# Binder mutations around a tyrosine of a helix-turn-helix regulator

A tyrosine on one of the target's strands lay amid four aromatic side chains of the starting binder. The target was a helix-turn-helix transcriptional regulator from Streptosporangiales, and the binder was a 79-residue helical miniprotein. All structures and binding effects described here came from prediction, not from measurement.

Target sequence: MRLLPHPATEDIELTEVLRALADPIRLKIVARLATVGEMTCGEATDHLGVHKSTASHHHRALREAGVVYTKQEGRLKYISLRRYDLDARFPGLLDSVITASGDHPADATSGPRPPDATSGDHQAVAASGERGRD

Starting binder: MLEELSERERRALRRLRRRARRELGPEFANFAHSALYSIRQYREGEITEEEFAERMEFYRRWFGEKFERIVEEVFEELQ

Here is the predicted structure of the unmutated complex.
């Protein structure tokens, strides 16, 4: 087992945490970790459509900011949130970020709104449903 | 919190860092504060015995048995 480099808890800086979280892919990784807990790095990005080298950069950015723990065992890297440390340094921050990104932020939108919804087809249309399901 | 450590806790932290670095490697010393913070939370009643045991199990799985042992020895010194 090899532990990858991480900042000491007292060296975690708010601006670096916020910079690491200011990316849609990294927010999705964090939200998934909050739900599942511990997983391999591959599992954390397997539904996000990113190349392996891009995924590696995202994991490193989270680790270097102090958002996640990463260790290597054999060929696999495992990742988990530094929840206890982040809560100690920045009470409430991680929970607010997870809540804002885990729920659909467009709560006011696609609702039965004046266009509704549908007017916008995102998902629109749900799909366009097209491939087949669509 | 980290900037409010007592003198006794600061000595324990330095011992944790030195042992972690020497016995496991320099990267493990970076988690000495996290371990001390877990010890403090338990001693102050902020987490239960069951929650503390889960954190010690996490340290064992993530950082290894030697790291957990070092943390336990520091915990006993602070009792």
């Amino acid at each position: 087992m090899r532990l990858l480099p991480h900042p000491a808890t007292e060296d975690i800086e708010l601006t670096e945490v916020l910079r690491a979280l200011a990316d849609p892919i990294r927010l999705k990784i964090v939200a998934r970790l909050a739900t599942v807990g511990e997983m391999t790095c591959g599992e954390a990005t397997d539904h996000l459509g990113v190349h392996k080298s891009t995924a590696s950069h995202h994991h490193r950015a989270l680790r270097e900011a102090g958002v996640v723990y990463t260790k290597q065992e054999g060929r696999l890297k495992y990742i988990s949130l530094r929840r206890y440390d982040l809560d100690a340094r920045f009470p409430g921050l991680l929970d607010s970020v997870i809540t804002a990104s885990g729920d659909h932020p467009a709560d006011a939108t696609s609702g039965p709104r004046p266009p509704d919804a549908t007017s916008g087809d995102h998902q629109a249309v749900a799909a366009s449903g097209e491939r087949g399901r669509d | 919190m980290l900037e409010e450590l007592s003198e006794r806790e600061r000595r324990a932290l330095r011992r944790l860092r030195r042992r972690a670095r020497r016995e496991l490697g320099p990267e493990f010393a970076n988690f000495a504060h996290s371990a001390l913070y877990s010890i403090r939370q338990y001693r102050e009643g902020e987490i239960t015995e069951e929650e503390f045991a889960e954190r010690m199990e996490f340290y064992r799985r993530w950082f290894g048995e030697k790291f957990e042992r070092i943390v336990e020895e520091v915990f006993e010194e602070l009792q």

Mutations were always in the binder, and each mutant was made from, and compared with, the best design so far.

## The aromatic cluster and helix 2

Phe28Lys + Phe58Ala removed two rings, one on helix 2 against the target's Met1 and Leu3, the other on helix 3 against its Tyr69. Introducing the pair greatly decreased predicted affinity. No reliable bound arrangement emerged, probably because neither a charged lysine nor a small alanine could supply the same nonpolar cover.

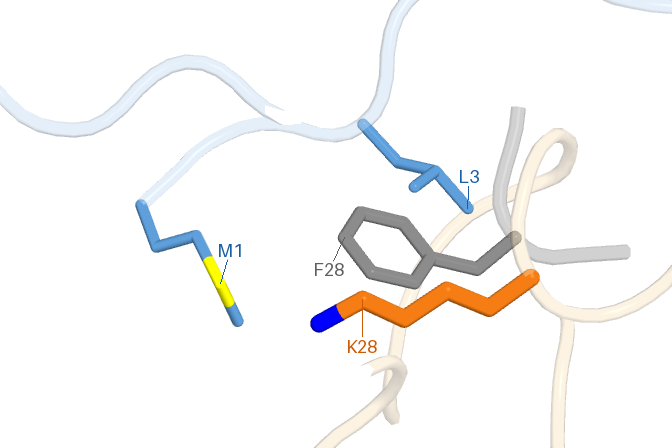
Phe28Lys by the target's Met1 and Leu3, with the old side chain gray, the new one orange and target residues blue. The close-ups each come from a single predicted structure, whose polar contacts are dashed; the text counts only contacts that most of the models share.

Arg10Lys + His33Tyr + Ser34Gly changed an arginine with no lasting contact and two helix 2 residues, hydrogen-bonded to the target's Glu10 and Asp85 respectively. With these mutations, the modelled complex was much tighter, and all three were carried forward. Tyr33 lay against the target's Thr9 and Ala88, while Gly34 grazed Thr9 and Asp85. The binder's Glu27 and Trp62 also gained hydrogen bonds. A larger ring beside a residue with no side chain may have seated the helix better.

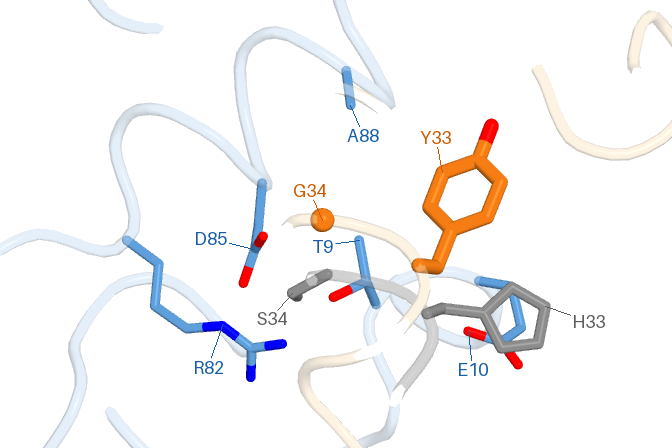
His33Tyr + Ser34Gly among the target's Thr9, Glu10, Asp85 and Ala88.

## Helix 3 and the target's strands

Glu3Arg + Arg43Lys + Trp62Phe altered two residues without steady contacts and a helix 3 tryptophan that spanned the target's Glu38, Tyr69 to Lys71, and Tyr78 to Ser80. The mutant was notable for severely impairing predicted binding. It could not be placed with confidence. The smaller ring was the likeliest cause, though it was not tested alone.

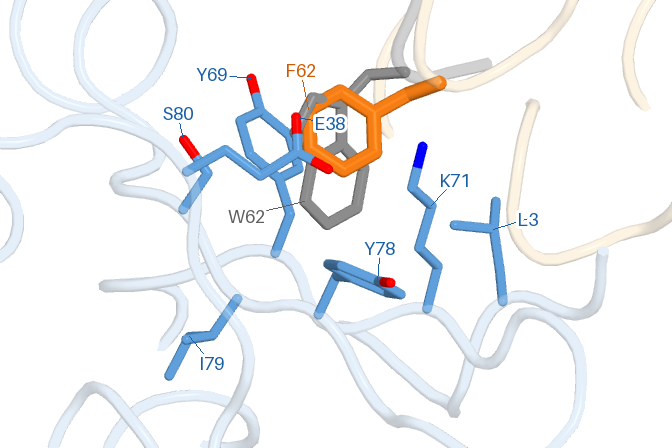
Trp62Phe, overlaid on the earlier pose, by the target's Glu38, Tyr69 and Lys71.

Phe31Val + Tyr59Asp + Trp62Phe combined that tryptophan mutation with the loss of two rings. Phe31 on helix 2 had touched the target's Leu3, His6, Tyr69 and Arg82, and Tyr59 on helix 3 its Tyr84. Computed affinity sank far below that of the best design so far. The complex was poorly defined, plausibly because too much aromatic surface went at once.

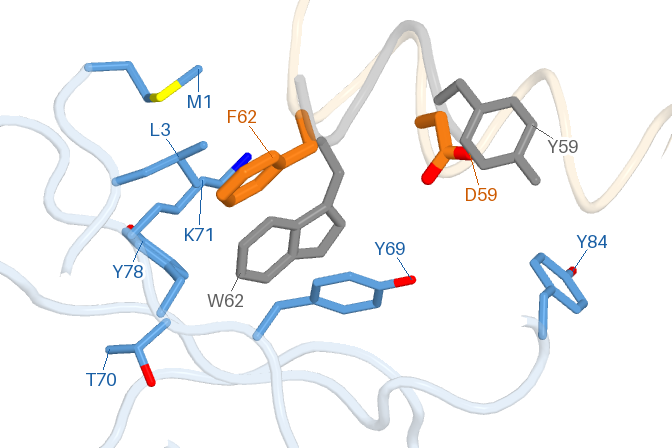
Tyr59Asp + Trp62Phe, overlaid on the earlier pose, with the target's Tyr69, Tyr78 and Tyr84.

Met1Arg + Tyr59Asp replaced the binder's first residue, which brushed the target's Ala88 and Arg89, and the ring against its Tyr84. In predicted binding, this mutant underperformed the best design so far. Arg1 only just reached the target's Pro91, Asp59 held no steady contact, and the binder's Glu27 and Trp62 lost hydrogen bonds. A short carboxylate was probably a poor partner for an aromatic ring next to the target's acidic Asp85.

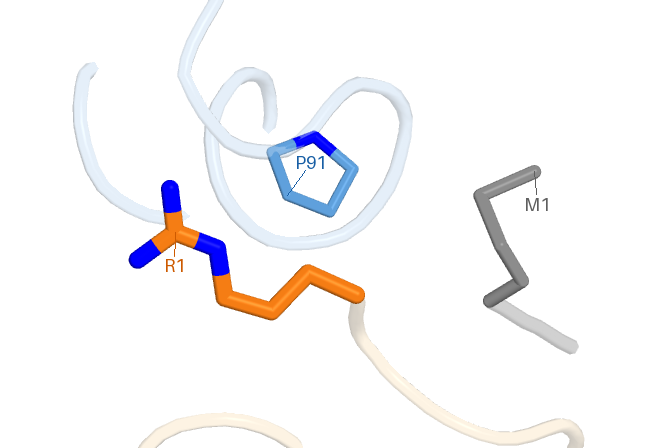
Met1Arg near the target's Pro91, with the old binder overlaid on the new pose.

Phe31Lys + Trp62Phe changed two rings that both met the target's Tyr69. Following these mutations, the target was expected to be bound far more weakly. Lys31 kept only Tyr69, giving up Leu3, His6 and Arg82, while Phe62 fell short of the target's Thr70, Tyr78 and Ile79. Packing seemed to have thinned in two places with nothing gained in return.

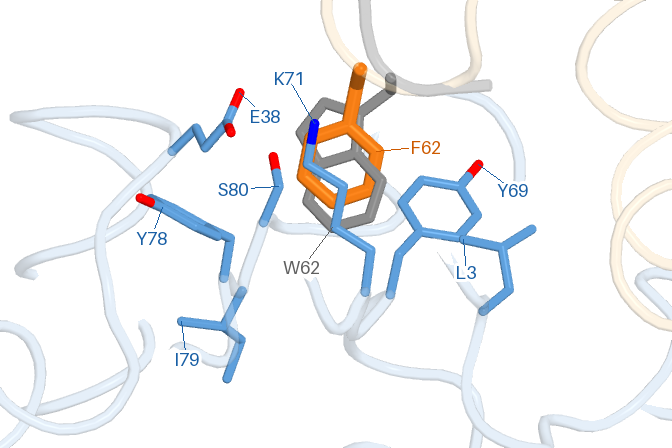
Trp62Phe with the target's Tyr69, Lys71, Tyr78 and Ile79.

Asn30Pro + Gly34Ser + Trp62Phe changed the tryptophan, the glycine near the target's Asp85, and a helix 2 asparagine. Asn30 had hydrogen-bonded to the target's His6 backbone and Thr9 while lying along Pro7 and Ala8. Introducing the three lowered predicted affinity. Pro30 touched only Ala8, Ser34 bonded to Asp85, and Phe62 kept most of the strand contacts. Proline has neither a backbone NH nor a side-chain amide, so the missing bonds at position 30 may have contributed.

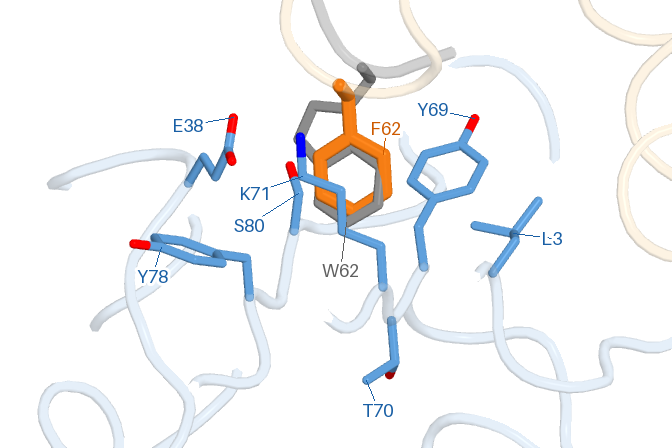
Trp62Phe with the target's Glu38, Tyr69, Thr70 and Ser80.

Glu27Gln + Trp62Gln + Phe63Trp replaced the tryptophan and its neighbour Phe63, which rested on the target's Leu3 and Tyr69. Glu27 on helix 2 had met the target's Leu3, Pro5 and His6 backbone. With these mutations, the modelled complex was about as tight as before, and they were not kept. Gln62 and Trp63 both hydrogen-bonded to Tyr69, and Gln27 also reached the target's Leu4. These gains may have offset the loss of Trp62's broad packing and of the salt bridge from binder Arg61 to target Glu38.

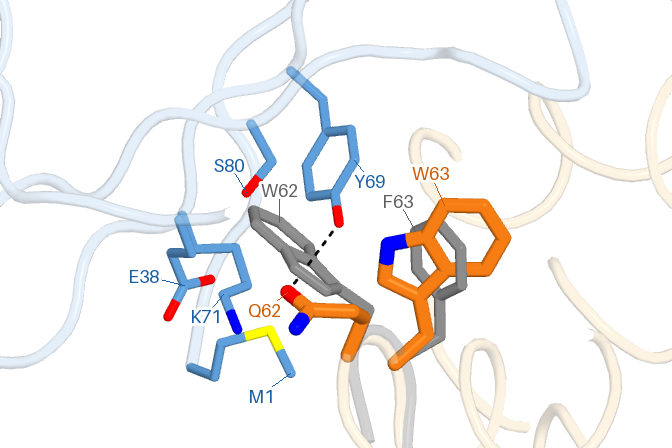
Trp62Gln + Phe63Trp by the target's Glu38, Tyr69 and Lys71, with the old binder overlaid on the new pose.

## Helix 2 and the target's N-terminal segment

Arg17Asn + Asn30Met replaced a helix 1 arginine, salt-bridged to the target's Glu10, and the asparagine bonded to its His6 and Thr9. The pair merited attention because it sharply impaired computed binding. No dependable pose was found. Asparagine lacks arginine's charge and reach, and methionine has no side-chain amide, so two polar anchors were probably lost together.

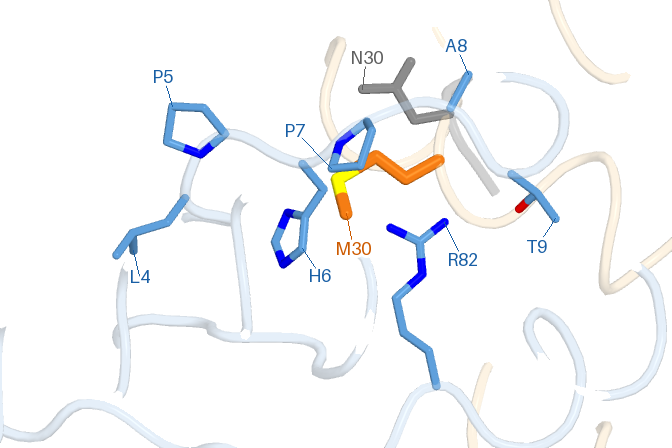
Asn30Met, overlaid on the earlier pose, along the target's Leu4 to Thr9.

Phe28Leu + Gly34Lys + Trp62Asn changed the ring on the target's Met1 and Leu3, the glycine by its Thr9 and Asp85, and the tryptophan across its strands. Predicted affinity fell far below that of the best design so far. The binder's placement was uncertain. Lysine may have crowded position 34, while the short Asn62 could have left the strands uncovered.

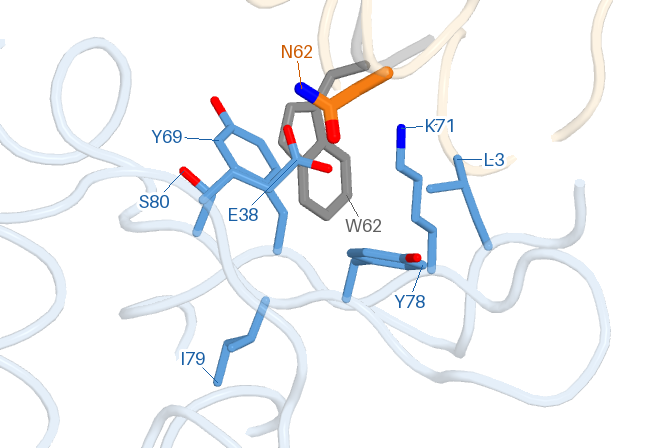
Trp62Asn, overlaid on the earlier pose, by the target's Glu38, Tyr69 and Tyr78.

Glu27Ser + Gly34Asn + Phe63Gln altered the same glycine, the glutamate bonded to the target's His6 backbone, and the ring on its Leu3 and Tyr69. Modelled binding trailed the best design so far by a wide margin. With no trustworthy complex to inspect, added bulk at position 34 and lost nonpolar contact at position 63 were only plausible causes.

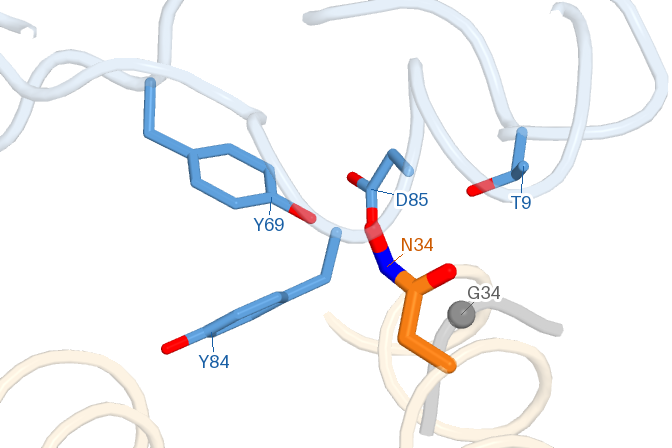
Gly34Asn among the target's Thr9, Tyr69, Tyr84 and Asp85.

Phe28Lys + Tyr33His put a charge in place of the ring on the target's Met1 and Leu3, and reverted the tyrosine on its Thr9 and Ala88. Afterwards, the target was predicted to be bound much less well. No clear docking emerged. Both mutants containing Lys28 had fared badly, suggesting that the charge was unwelcome there, but losing Tyr33's packing could have mattered as much.

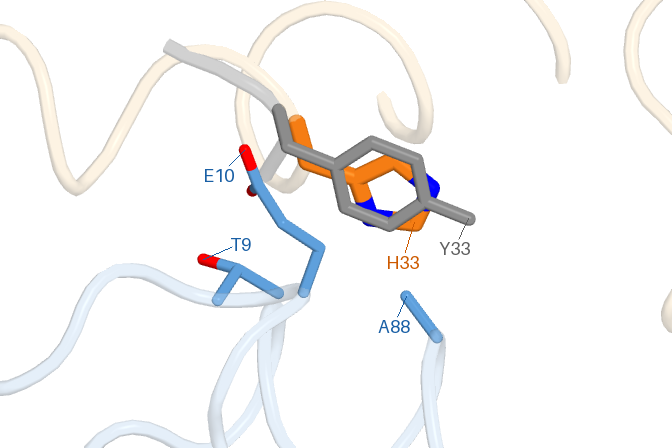
Tyr33His by the target's Thr9, Glu10 and Ala88.

Glu27Leu + Tyr37Ala changed two well-separated helix 2 residues, the first against the target's Leu3, Pro5 and His6, the second against its Asp87 and Ala88. Introducing them cut computed affinity steeply. The binding mode was unresolved. Leucine's side chain cannot hydrogen-bond and alanine cannot fill a tyrosine's space, so the helix may have lost support at both points.

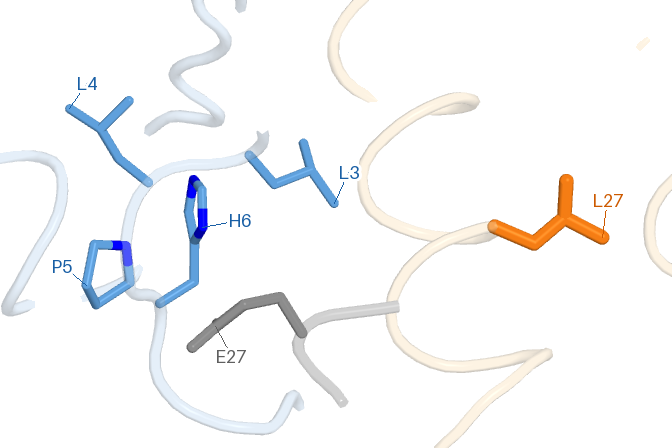
Glu27Leu, overlaid on the earlier pose, by the target's Leu3 to His6.

## Helix 2 and the surface around target Asp85

Phe31Pro + Gln41Lys replaced the ring among the target's Leu3, His6, Tyr69 and Arg82, and a glutamine with no steady partner farther along helix 2. When both were introduced, the predicted complex was much tighter, and this became the best design so far. Pro31 lightly touched the target's Thr9, Tyr69 and Asp85, and Lys41 formed a salt bridge with its Asp87. New hydrogen bonds joined binder Asn30 to target His6 and binder Tyr59 to target Asp85, although the binder's Glu27 lost its bond. The compact proline may have let the helices settle differently, but neither mutation was tested alone.

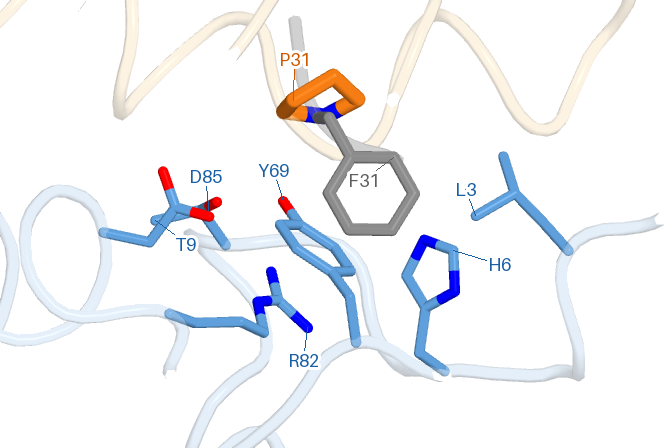
Phe31Pro among the target's Leu3, His6, Tyr69, Arg82 and Asp85.

Phe28His + Glu44Ala + Glu72Arg changed Phe28, by now without a steady target contact, and two similarly unengaged glutamates on helices 2 and 4. The mutant was informative because predicted binding hardly moved, and it was not adopted. His28 skimmed the target's Leu3 and the other two found no partner, suggesting that these positions contributed little in this pose.

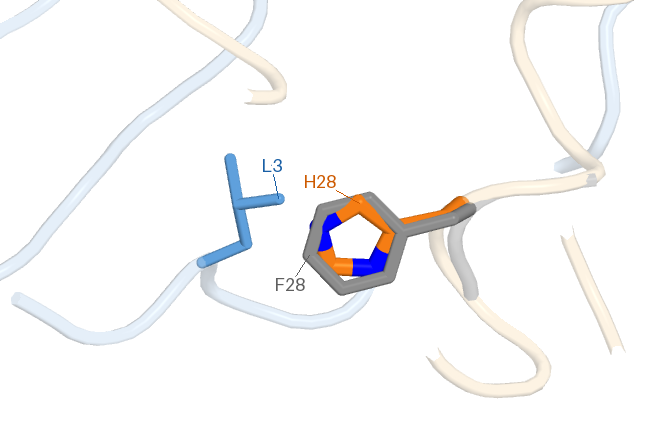
Phe28His beside the target's Leu3.

Pro31Phe + Gly34Ser restored the starting residues at two positions in light contact with the target's Thr9 and Asp85. Expected affinity dropped far below that of the best design so far. Phe31 regained its old partners and Ser34 bonded to Asp85, but binder Asn30 lost its new bond to target His6, and binder Tyr37 left target Asp87. The larger side chains apparently made their own contacts at their neighbours' expense.

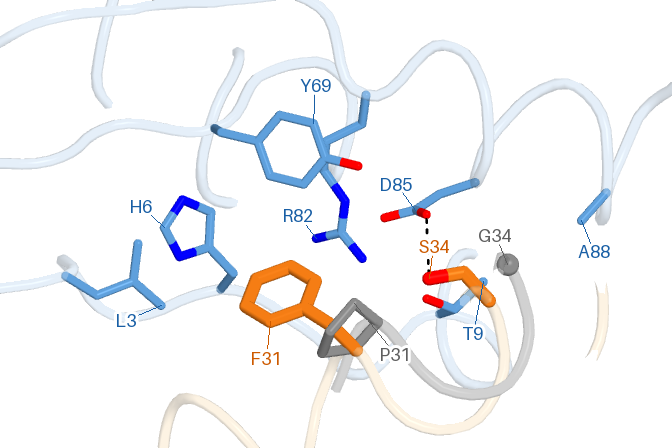
Pro31Phe + Gly34Ser with the target's His6, Thr9, Tyr69 and Asp85.

Arg21Lys + Tyr33Phe + Gly34Pro altered a helix 1 arginine without stable contacts, the tyrosine on the target's Thr9 and Ala88, and the glycine that grazed those two and Asp85. Computed binding fell far short of the best design so far. Lys21 stayed unengaged, Phe33 kept only Thr9, and Pro34 pressed on the target's Tyr84 and Asp85. The binder's Asn30 lost its backbone hydrogen bonds with Thr9. Proline here may have shifted the helix, although the missing tyrosine hydroxyl could also have counted.

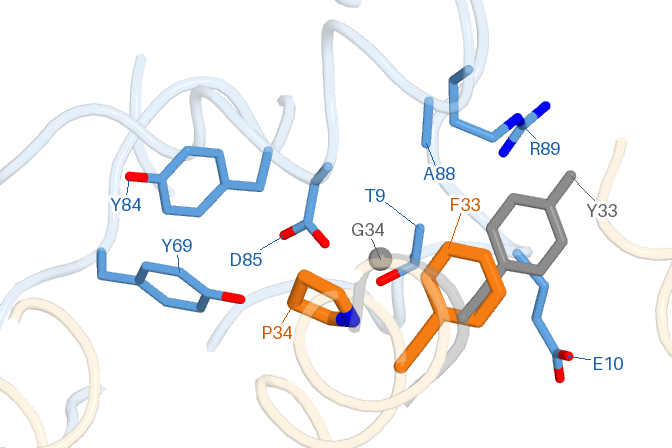
Tyr33Phe + Gly34Pro with the target's Thr9, Tyr84, Asp85 and Ala88.

Ala35Met + Glu44Ala enlarged a helix 2 alanine that just reached the target's Asp85 and removed a glutamate with no steady partner. Following these mutations, the target was predicted to be bound less well. Neither new residue held a contact, and the contacts did not explain the decline. Glu44Ala had been tolerated in an earlier combination, which pointed tentatively to the methionine.

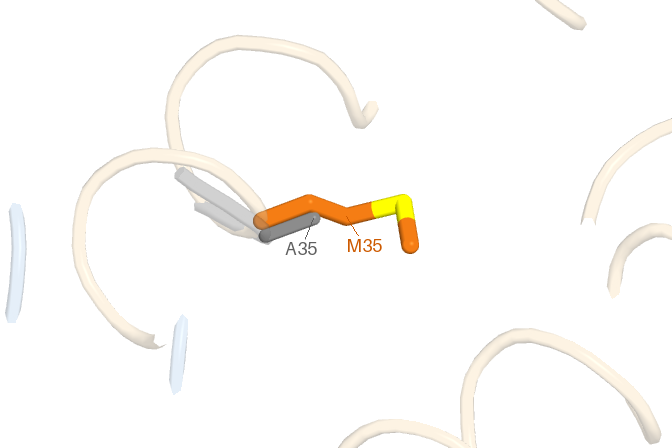
Ala35Met, with no target residue near enough to be drawn.

Phe28His + Glu72Arg revisited two positions lacking steady contacts, this time leaving the binder's Glu44 intact. Introducing the pair left predicted affinity essentially unchanged, and it was not kept. His28 again brushed the target's Leu3. The salt bridge from binder Lys41 to target Asp87 disappeared without evident cost, suggesting that it was dispensable.

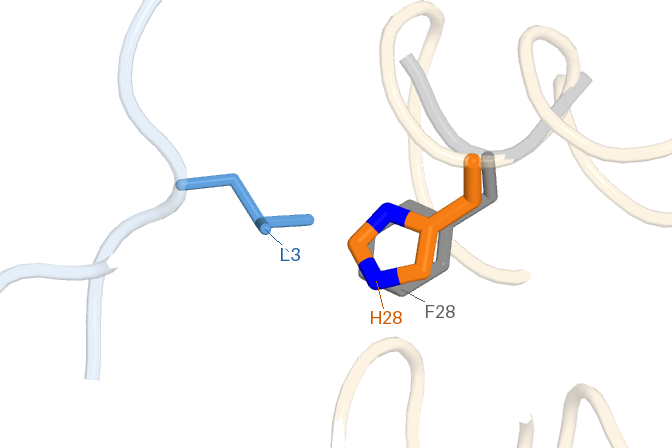
Phe28His next to the target's Leu3.

## The whole interface

The best design overall carried Arg10Lys + Phe31Pro + His33Tyr + Ser34Gly + Gln41Lys. It was predicted to bind far better than the starting binder, and its interface was modelled with confidence.

Final binder: MLEELSEREKRALRRLRRRARRELGPEFANPAYGALYSIRKYREGEITEEEFAERMEFYRRWFGEKFERIVEEVFEELQ

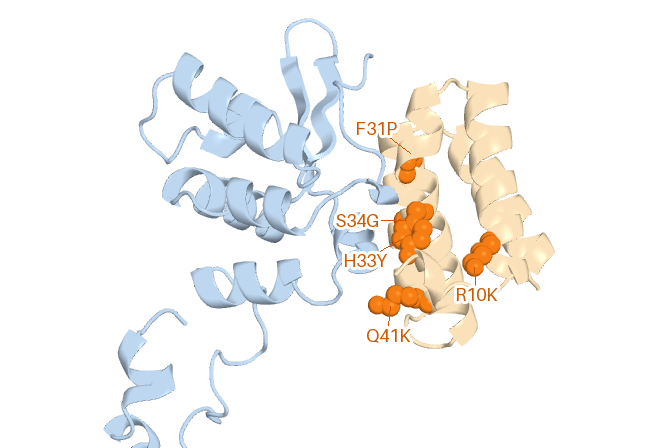
The final complex, with the target pale blue, the binder pale orange and side chains that differ from the start as orange spheres.

On binder helix 2, the predictions favored compact residues at positions 31 and 34, specifically proline and glycine, among side chains that did the gripping. Asn30 hydrogen-bonded to the target's His6 and Thr9, and Tyr33 and Tyr37 together covered its Thr9, Asp87 and Ala88. Positive charges at binder positions 17 and 41 paired with the target's Glu10 and Asp87, though the latter bridge appeared optional.

On helix 3, they favored an aromatic face, with Trp62 across the target's strands and Phe58, Tyr59 and Phe63 over its Tyr69, Tyr84 and Leu3. Binder Tyr59 also bonded to target Asp85, and binder Arg61 paired with target Glu38. Replacing Trp62 broke even only when glutamine came with Trp63 and Gln27.

The predictions disfavored combinations that shrank these rings, replaced Asn30, added a side chain at position 34, or put lysine at 28, methionine at 35 or aspartate at 59. Because the mutations came in groups, each of these preferences remained an inference.